Mutating a nanobody against a TPR protein

The target, a TPR repeat-containing protein from Nitratireductor pacificus, or possibly one domain of it: MMHEELKPTEQAAFDRANRGIELGVDAKHAQSLEEWRAATEIVGSGDVREDLAQWVKSGYGAALYDTGAYAEAIEIALETLQWSEAQRSVLSLLTVARSQLALGYTDAAKPYLQKIHERIGADIYEQFEDDKHATIRSAL

The starting binder, a 115-residue nanobody: QVQLVESGGGLVQAGGSLRLSCAASGFTDGDAVMYWYRQAPGKEREWVAAISELLGKLEYADSVKGRFTISRDNAKNTVYLQMNSLKPEDTAVYYCYVYASGQYWGQGTQVTVSA

Modelled complex:
Amino acid sequence: MMHEELKPTEQAAFDRANRGIELGVDAKHAQSLEEWRAATEIVGSGDVREDLAQWVKSGYGAALYDTGAYAEAIEIALETLQWSEAQRSVLSLLTVARSQLALGYTDAAKPYLQKIHERIGADIYEQFEDDKHATIRSAL
Amino acid sequence: QVQLVESGGGLVQAGGSLRLSCAASGFTDGDAVMYWYRQAPGKEREWVAAISELLGKLEYADSVKGRFTISRDNAKNTVYLQMNSLKPEDTAVYYCYVYASGQYWGQGTQVTVSA
């Protein structure tokens, strides 16, 4: 089954997001964030496929978390949460939960941790550092 | 548990072909993008090809355009890299990588192209 080809603006956003992924693989988180921000600005122009816009924004939220911009990461990830869940993805849930735990908002993180566990079961523990595991067990 | 297992590497003469496979298990994300990367001795890892089923996109590095083809068999959850017209410069360990809720790497498969 063929998908519709990306428009030039859509292709540009996809290319920037791919560059962001590449930089994130190399742990160049600040440079990765700048590529994701650029991709997000392109899709924010409003003349792009909704699935591309949501995918780009969900990656941008994760990139914000990677740089320690936790409050902004939460804000962005909440915007993509419903779409991400519809894709059976926990990425936006992880961004929210990880950022809330990093800010010390343990009670706020609990419903998100429960949703992540519903989707991926025990694999949730692999998505968090060991010092968060007691908190995760308590929330579940 | 997400697992990626590459296969299909080997030794081949310049001008030859190989088909790499990456069998994936343990994830169901509809927005996953699957990649091939490679790393030659003494060089930095570089991106080779990408496939997004959600977005309907195939992408290639300039160095492999026209020679390499990425594809996916959704029933087997397996990504392929068909490599034609191989050159000694294509010699590298080839890695499968998935960007999804998590970021996952395979162990790599060696491709060696002799002159």

The site was mostly helical, running from the target's Phe14, Asn18, Ile21 and Val25 across Trp55 to Trp83, Gln87 and the loop residue Ser89. All three of the nanobody's binding loops (CDRs) touched it, as did parts of the framework. Numbering is sequential along each chain and follows no antibody scheme. All structures and outcomes here came from a structure prediction model, and none has been tested experimentally.

The first trial, G102P in CDR3, left computed binding about the same. Glycine had only grazed the target's Gln127, whereas proline rested against both Gln127 and Ile120. Hydrogen bonds from the binder's Gln1 and Ser101 disappeared, perhaps cancelling that gain, and the starting design stayed.

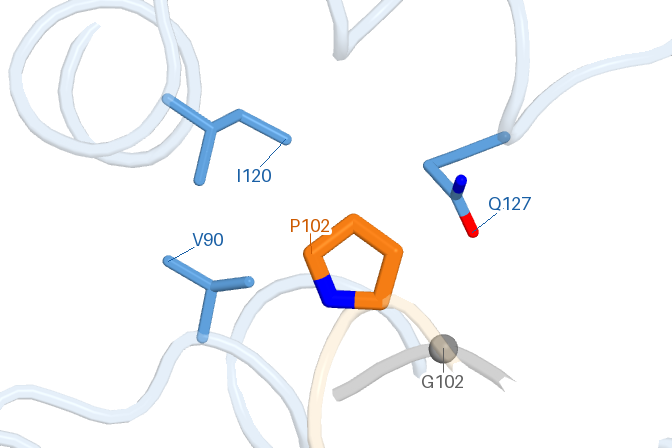
G102P near the target's Val90, Ile120 and Gln127, with the old side chain in gray, the new one in orange and target residues in blue. Here and below, any dashes link polar atoms that lie close in one sampled model; the text counts only contacts that most of the models share.

D31Y, in CDR1, gave a far poorer predicted binder. Aspartate had lain against the target's Trp55, but with tyrosine the model could not place the nanobody reliably. The ring may have been too bulky.

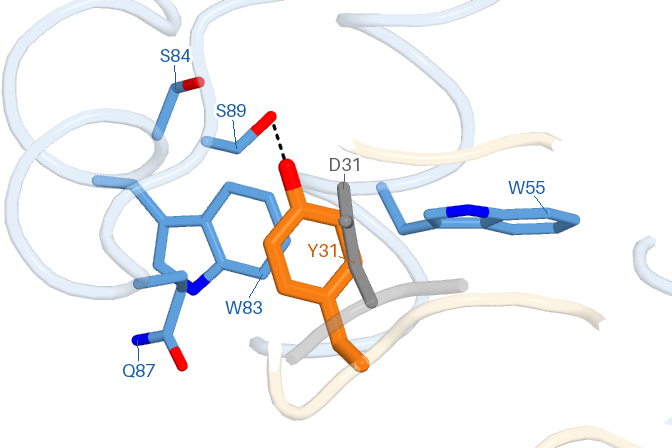
D31Y with the target's Trp55, Trp83, Ser84, Gln87 and Ser89.

At the same position, D31Q was computed to be favorable. Glutamine kept the contact with the target's Trp55, added a backbone hydrogen bond to it, and reached Trp83 and Gln87. It also hydrogen bonded to the target's Ser58, Ser84 and Ser89. A longer, neutral amide that both donates and accepts hydrogen bonds seemed well suited to this serine-lined pocket. This became the best design so far.

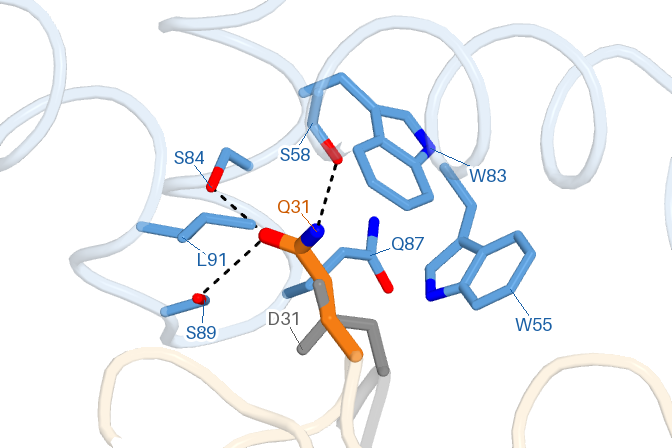
D31Q among the target's Trp55, Ser58, Trp83, Ser84, Gln87 and Ser89.

With L55D in CDR2, computed binding fell sharply. The binder's leucine had nestled among the target's Phe14, Asp51, Leu52 and Trp55, and the variant had no trustworthy docking position. Burying a negative charge in a largely hydrophobic pocket, next to Asp51, was probably costly.

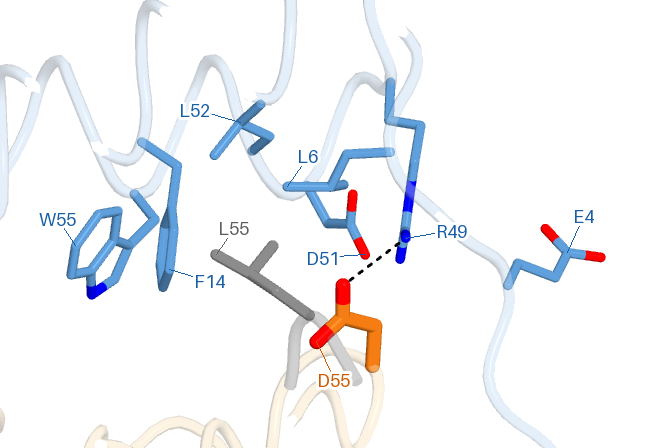
L55D with the target's Phe14, Arg49, Asp51, Leu52 and Trp55.

The next trial combined S52Y and E53S in CDR2 with G102T in CDR3, and was computed to be unfavorable. The binder's Tyr52 kept serine's contact with the target's Phe14, reached Trp55 and hydrogen bonded to Asn18. Ser53 brushed the target's Met1, and Thr102 leaned on its Gln127. However, the binder's Gln31 and Ser101 lost hydrogen bonds, and no single mutation could be blamed.

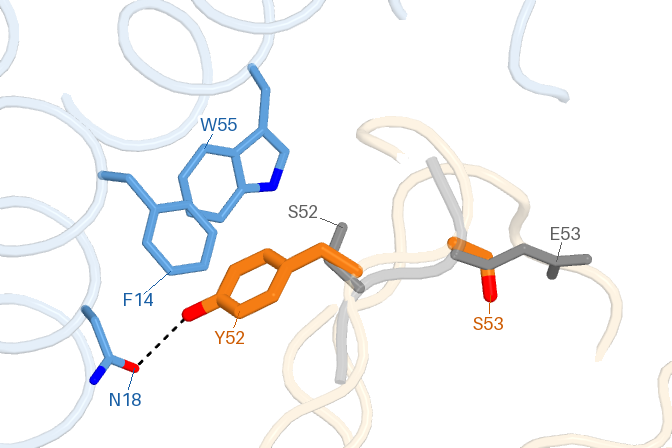
S52Y and E53S, shown with the target's Phe14, Asn18 and Trp55.

Y99W, in CDR3, produced a better predicted binder. Tyrosine had touched the target's Ile21 and Trp36, and tryptophan held on to both while extending to Trp55, Gly59 and Leu91. The larger ring system probably filled this hydrophobic hollow more completely. It joined Gln31 in the best design so far.

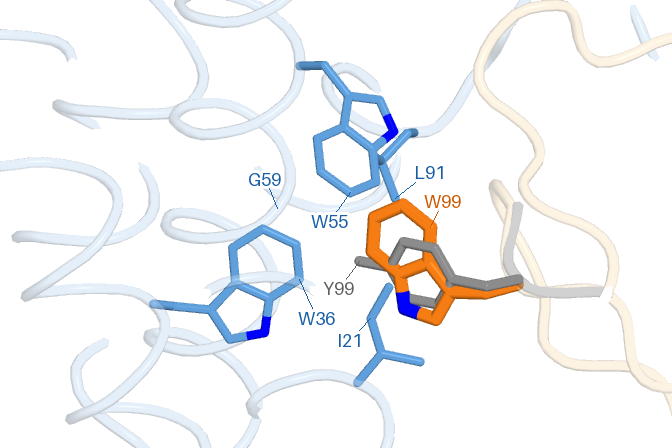
Y99W among the target's Ile21, Trp36, Trp55, Gly59 and Leu91.

Computed binding went down with Y35G in CDR1. Tyrosine had hydrogen bonded to the target's Asn18 and pressed against Ile21, and glycine could do neither. The binder's Phe27, Val33 and Trp47 found new contacts, apparently too little to compensate, while Ser101 lost hydrogen bonds.

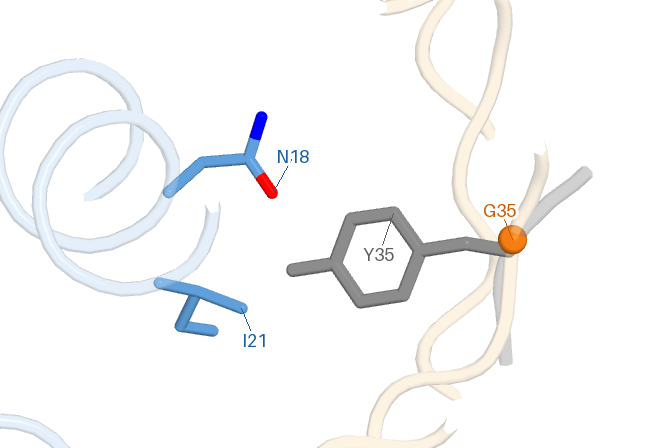
Y35G beside the target's Asn18 and Ile21.

Y97V, at the base of CDR3, was computed to be strongly unfavorable. The tyrosine had covered the target's Val25, which valine seemed too short to reach. Contacts also shifted at the binder's Gln31, Leu54 and Ser101, suggesting that the ring helped seat the whole nanobody.

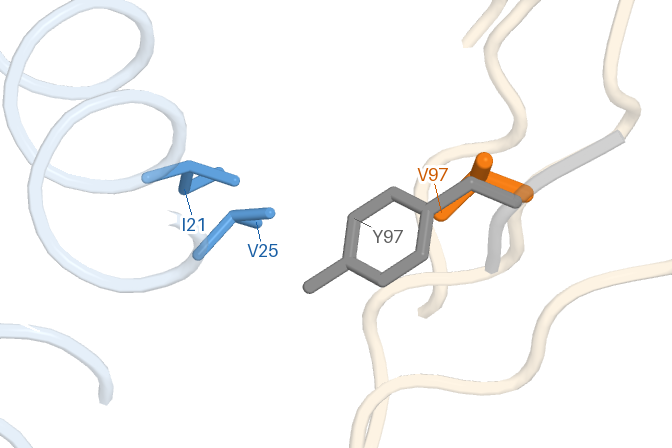
Y97V beside the target's Ile21 and Val25.

G56V, in CDR2, made a much poorer predicted binder. Glycine had skimmed the target's His3 and Glu4, and valine made similarly faint contact with Met1, Met2 and His3. These contacts do not explain the drop. One possibility is that the loop needed a backbone shape that glycine adopts easily and valine does not.

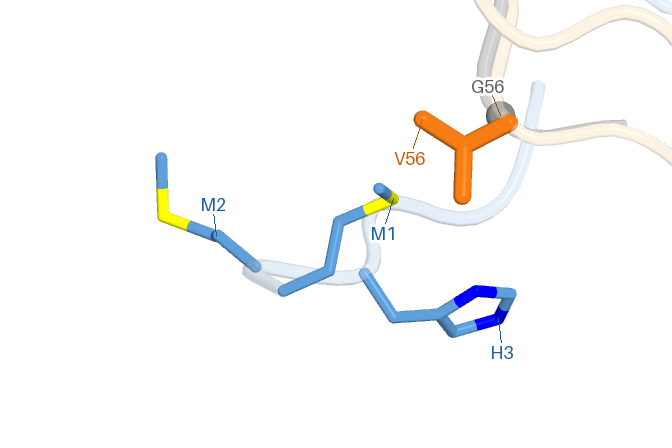
G56V near the target's Met1, Met2 and His3.

Computed binding went up when L55F, A100G and S101G were made together. The binder's Phe55 sat among the target's Phe14, Asp51, Leu52 and Trp55, as leucine had, though without the backbone hydrogen bond to Arg49. In CDR3, position 100 remained in only light contact, and Gly101 gave up serine's hydrogen bonds to the target's Ser89, Val90 and Leu91. The binder's Gln1 and Val2 engaged the target's Asp123, while its Arg45 lost a salt bridge to Asp26.

An aromatic ring may have suited the pocket, or the glycines may have let CDR3 settle differently, but the trial could not separate these effects. All three mutations passed into the best design so far.

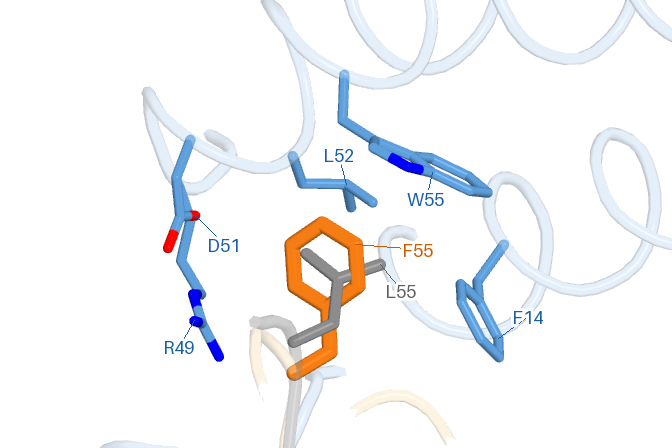
L55F among the target's Phe14, Arg49, Asp51, Leu52 and Trp55.

Together, S52D, Y97S and G102K were computed to be highly unfavorable, and the model found no dependable arrangement for the complex. The mutations put a charge where the binder's Ser52 had met the target's Phe14, removed the ring over Val25, and added a lysine near Gln127. The earlier Y97V result made the lost ring a plausible contributor.

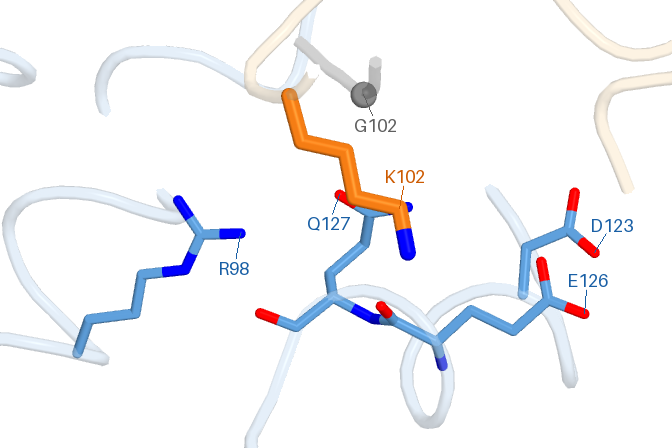
G102K laid onto the earlier design's pose, with the target's Arg98, Asp123, Glu126 and Gln127.

Y97Q on its own lowered computed binding. Glutamine only brushed the target's Val25, and the binder's Gln31 lost its close fit against the target's Trp55. Neither valine nor glutamine had replaced tyrosine here, which suggested a need for both reach and a broad nonpolar face.

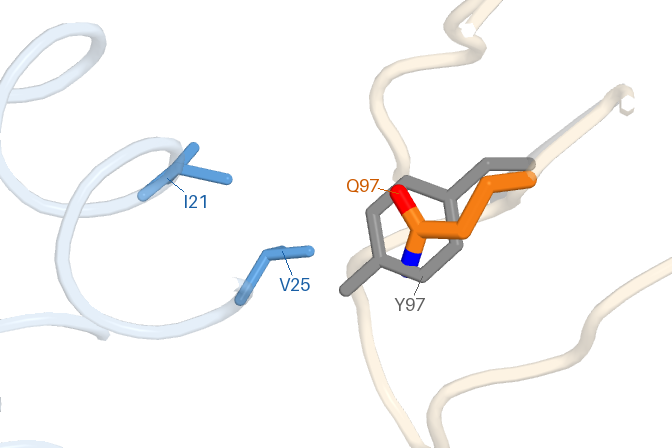
Y97Q beside the target's Ile21 and Val25.

Q31H gave a far poorer predicted binder. Histidine preserved much of glutamine's fit, including hydrogen bonds to the target's Trp55 and Ser89, but lost those to Ser58 and Ser84, along with the Leu91 contact. Its rigid ring probably could not satisfy the serines as the flexible amide had.

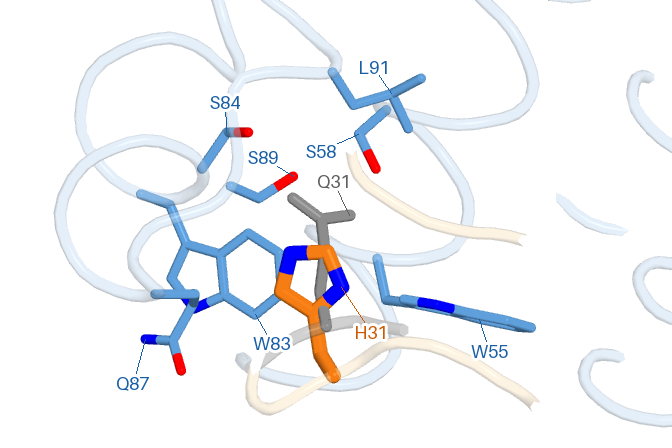
Q31H among the target's Trp55, Ser58, Trp83, Ser84, Gln87, Ser89 and Leu91.

With G101R, computed binding dropped steeply. Glycine had hovered near the target's Ser89, Val90, Leu91, Leu94 and Gln127. Arginine lay against Val90 and Ile120 but formed no salt bridge, and the binder's Ser52 slipped off the target's Phe14. Alanine was never tried here, but the glycine and the earlier serine suggested that this largely nonpolar spot tolerated small residues better than a long, charged one.

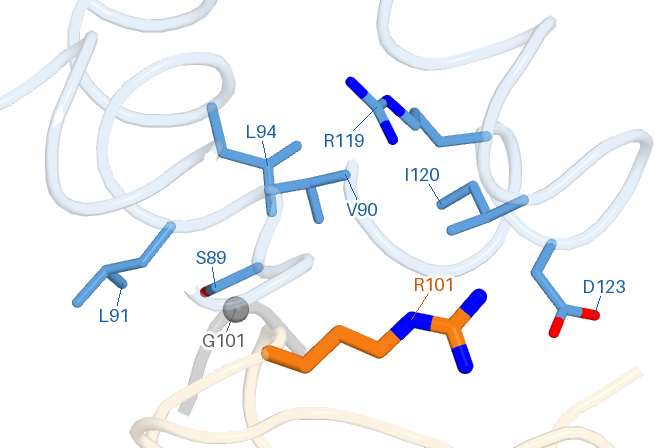
G101R with the target's Ser89, Val90, Leu91, Leu94, Arg119, Ile120 and Asp123.

F55A was computed to be very unfavorable. Alanine left the pocket formed by the target's Phe14, Asp51, Leu52 and Trp55 unfilled, only grazing Glu4, Leu6 and Arg49. Taken with L55D, this pointed to a need for hydrophobic bulk, since a small uncharged residue fared badly too.

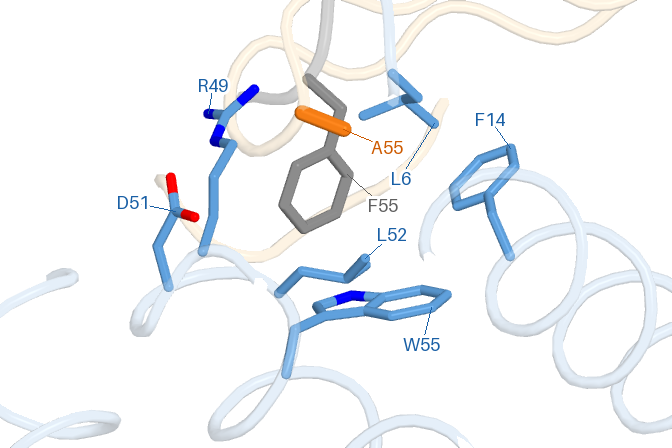
F55A with the target's Leu6, Phe14, Arg49, Asp51, Leu52 and Trp55.

The combination of Y35F, F55Y and E59D was a poorer predicted binder. The binder's Phe35 still touched the target's Ile21 but lacked the hydroxyl to bond with Asn18. Tyr55 gained hydrogen bonds to the backbone of the target's Asp51 and Leu52 but lost contact with its Trp55. The shorter Asp59 no longer reached the target's Gln11 or Phe14, yet stayed near the like charge of Asp15. Any of these conservative changes could have contributed.

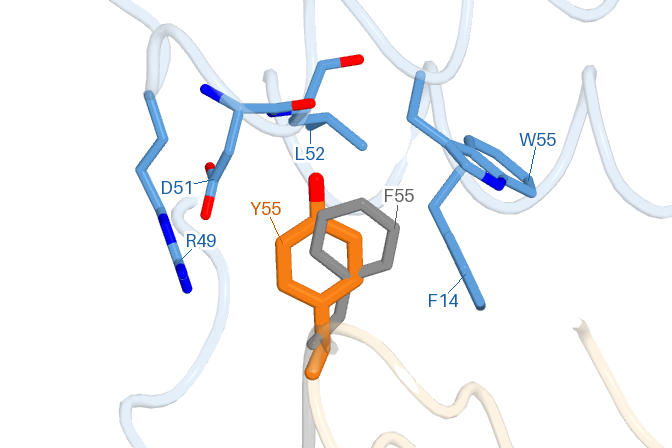
F55Y among the target's Phe14, Arg49, Asp51, Leu52 and Trp55.

The best design overall carried D31Q, L55F, Y99W, A100G and S101G. It was a far better predicted binder than the starting nanobody, with a confidently modelled interface.

Its sequence: QVQLVESGGGLVQAGGSLRLSCAASGFTDGQAVMYWYRQAPGKEREWVAAISELFGKLEYADSVKGRFTISRDNAKNTVYLQMNSLKPEDTAVYYCYVWGGGQYWGQGTQVTVSA

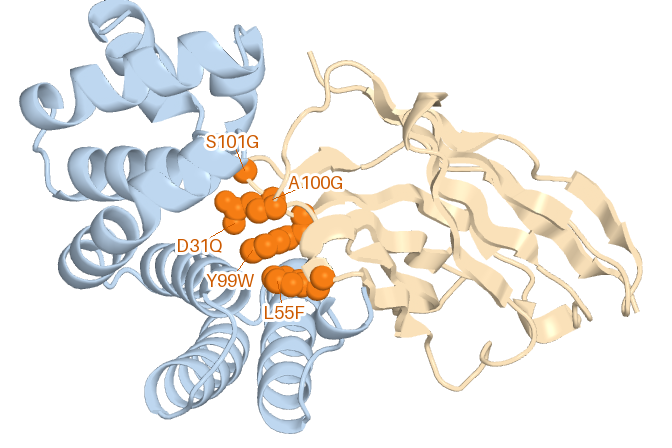
The final complex, with the target in pale blue, the binder in pale orange and side chains that differ from the start as orange spheres.

The predictions favored a binder that surrounded the target's Trp55 from all three loops: glutamine at binder position 31 to bond with the nearby serines, a large hydrophobic residue such as phenylalanine at 55, and tryptophan at 99 to fill the hollow by Ile21, Trp36 and Leu91. They also favored keeping the binder's Tyr35 against the target's Asn18 and Ile21, its Tyr97 over Val25, and glycine at 56. Glycines at 100 and 101 and glutamate at 59 belonged to the best design, though their individual value was less certain.

The changes to avoid, by these predictions, were rings at binder position 31, a negative charge or a tiny side chain at 55, valine at 56, arginine at 101, and loss of the aromatic rings at 35 and 97.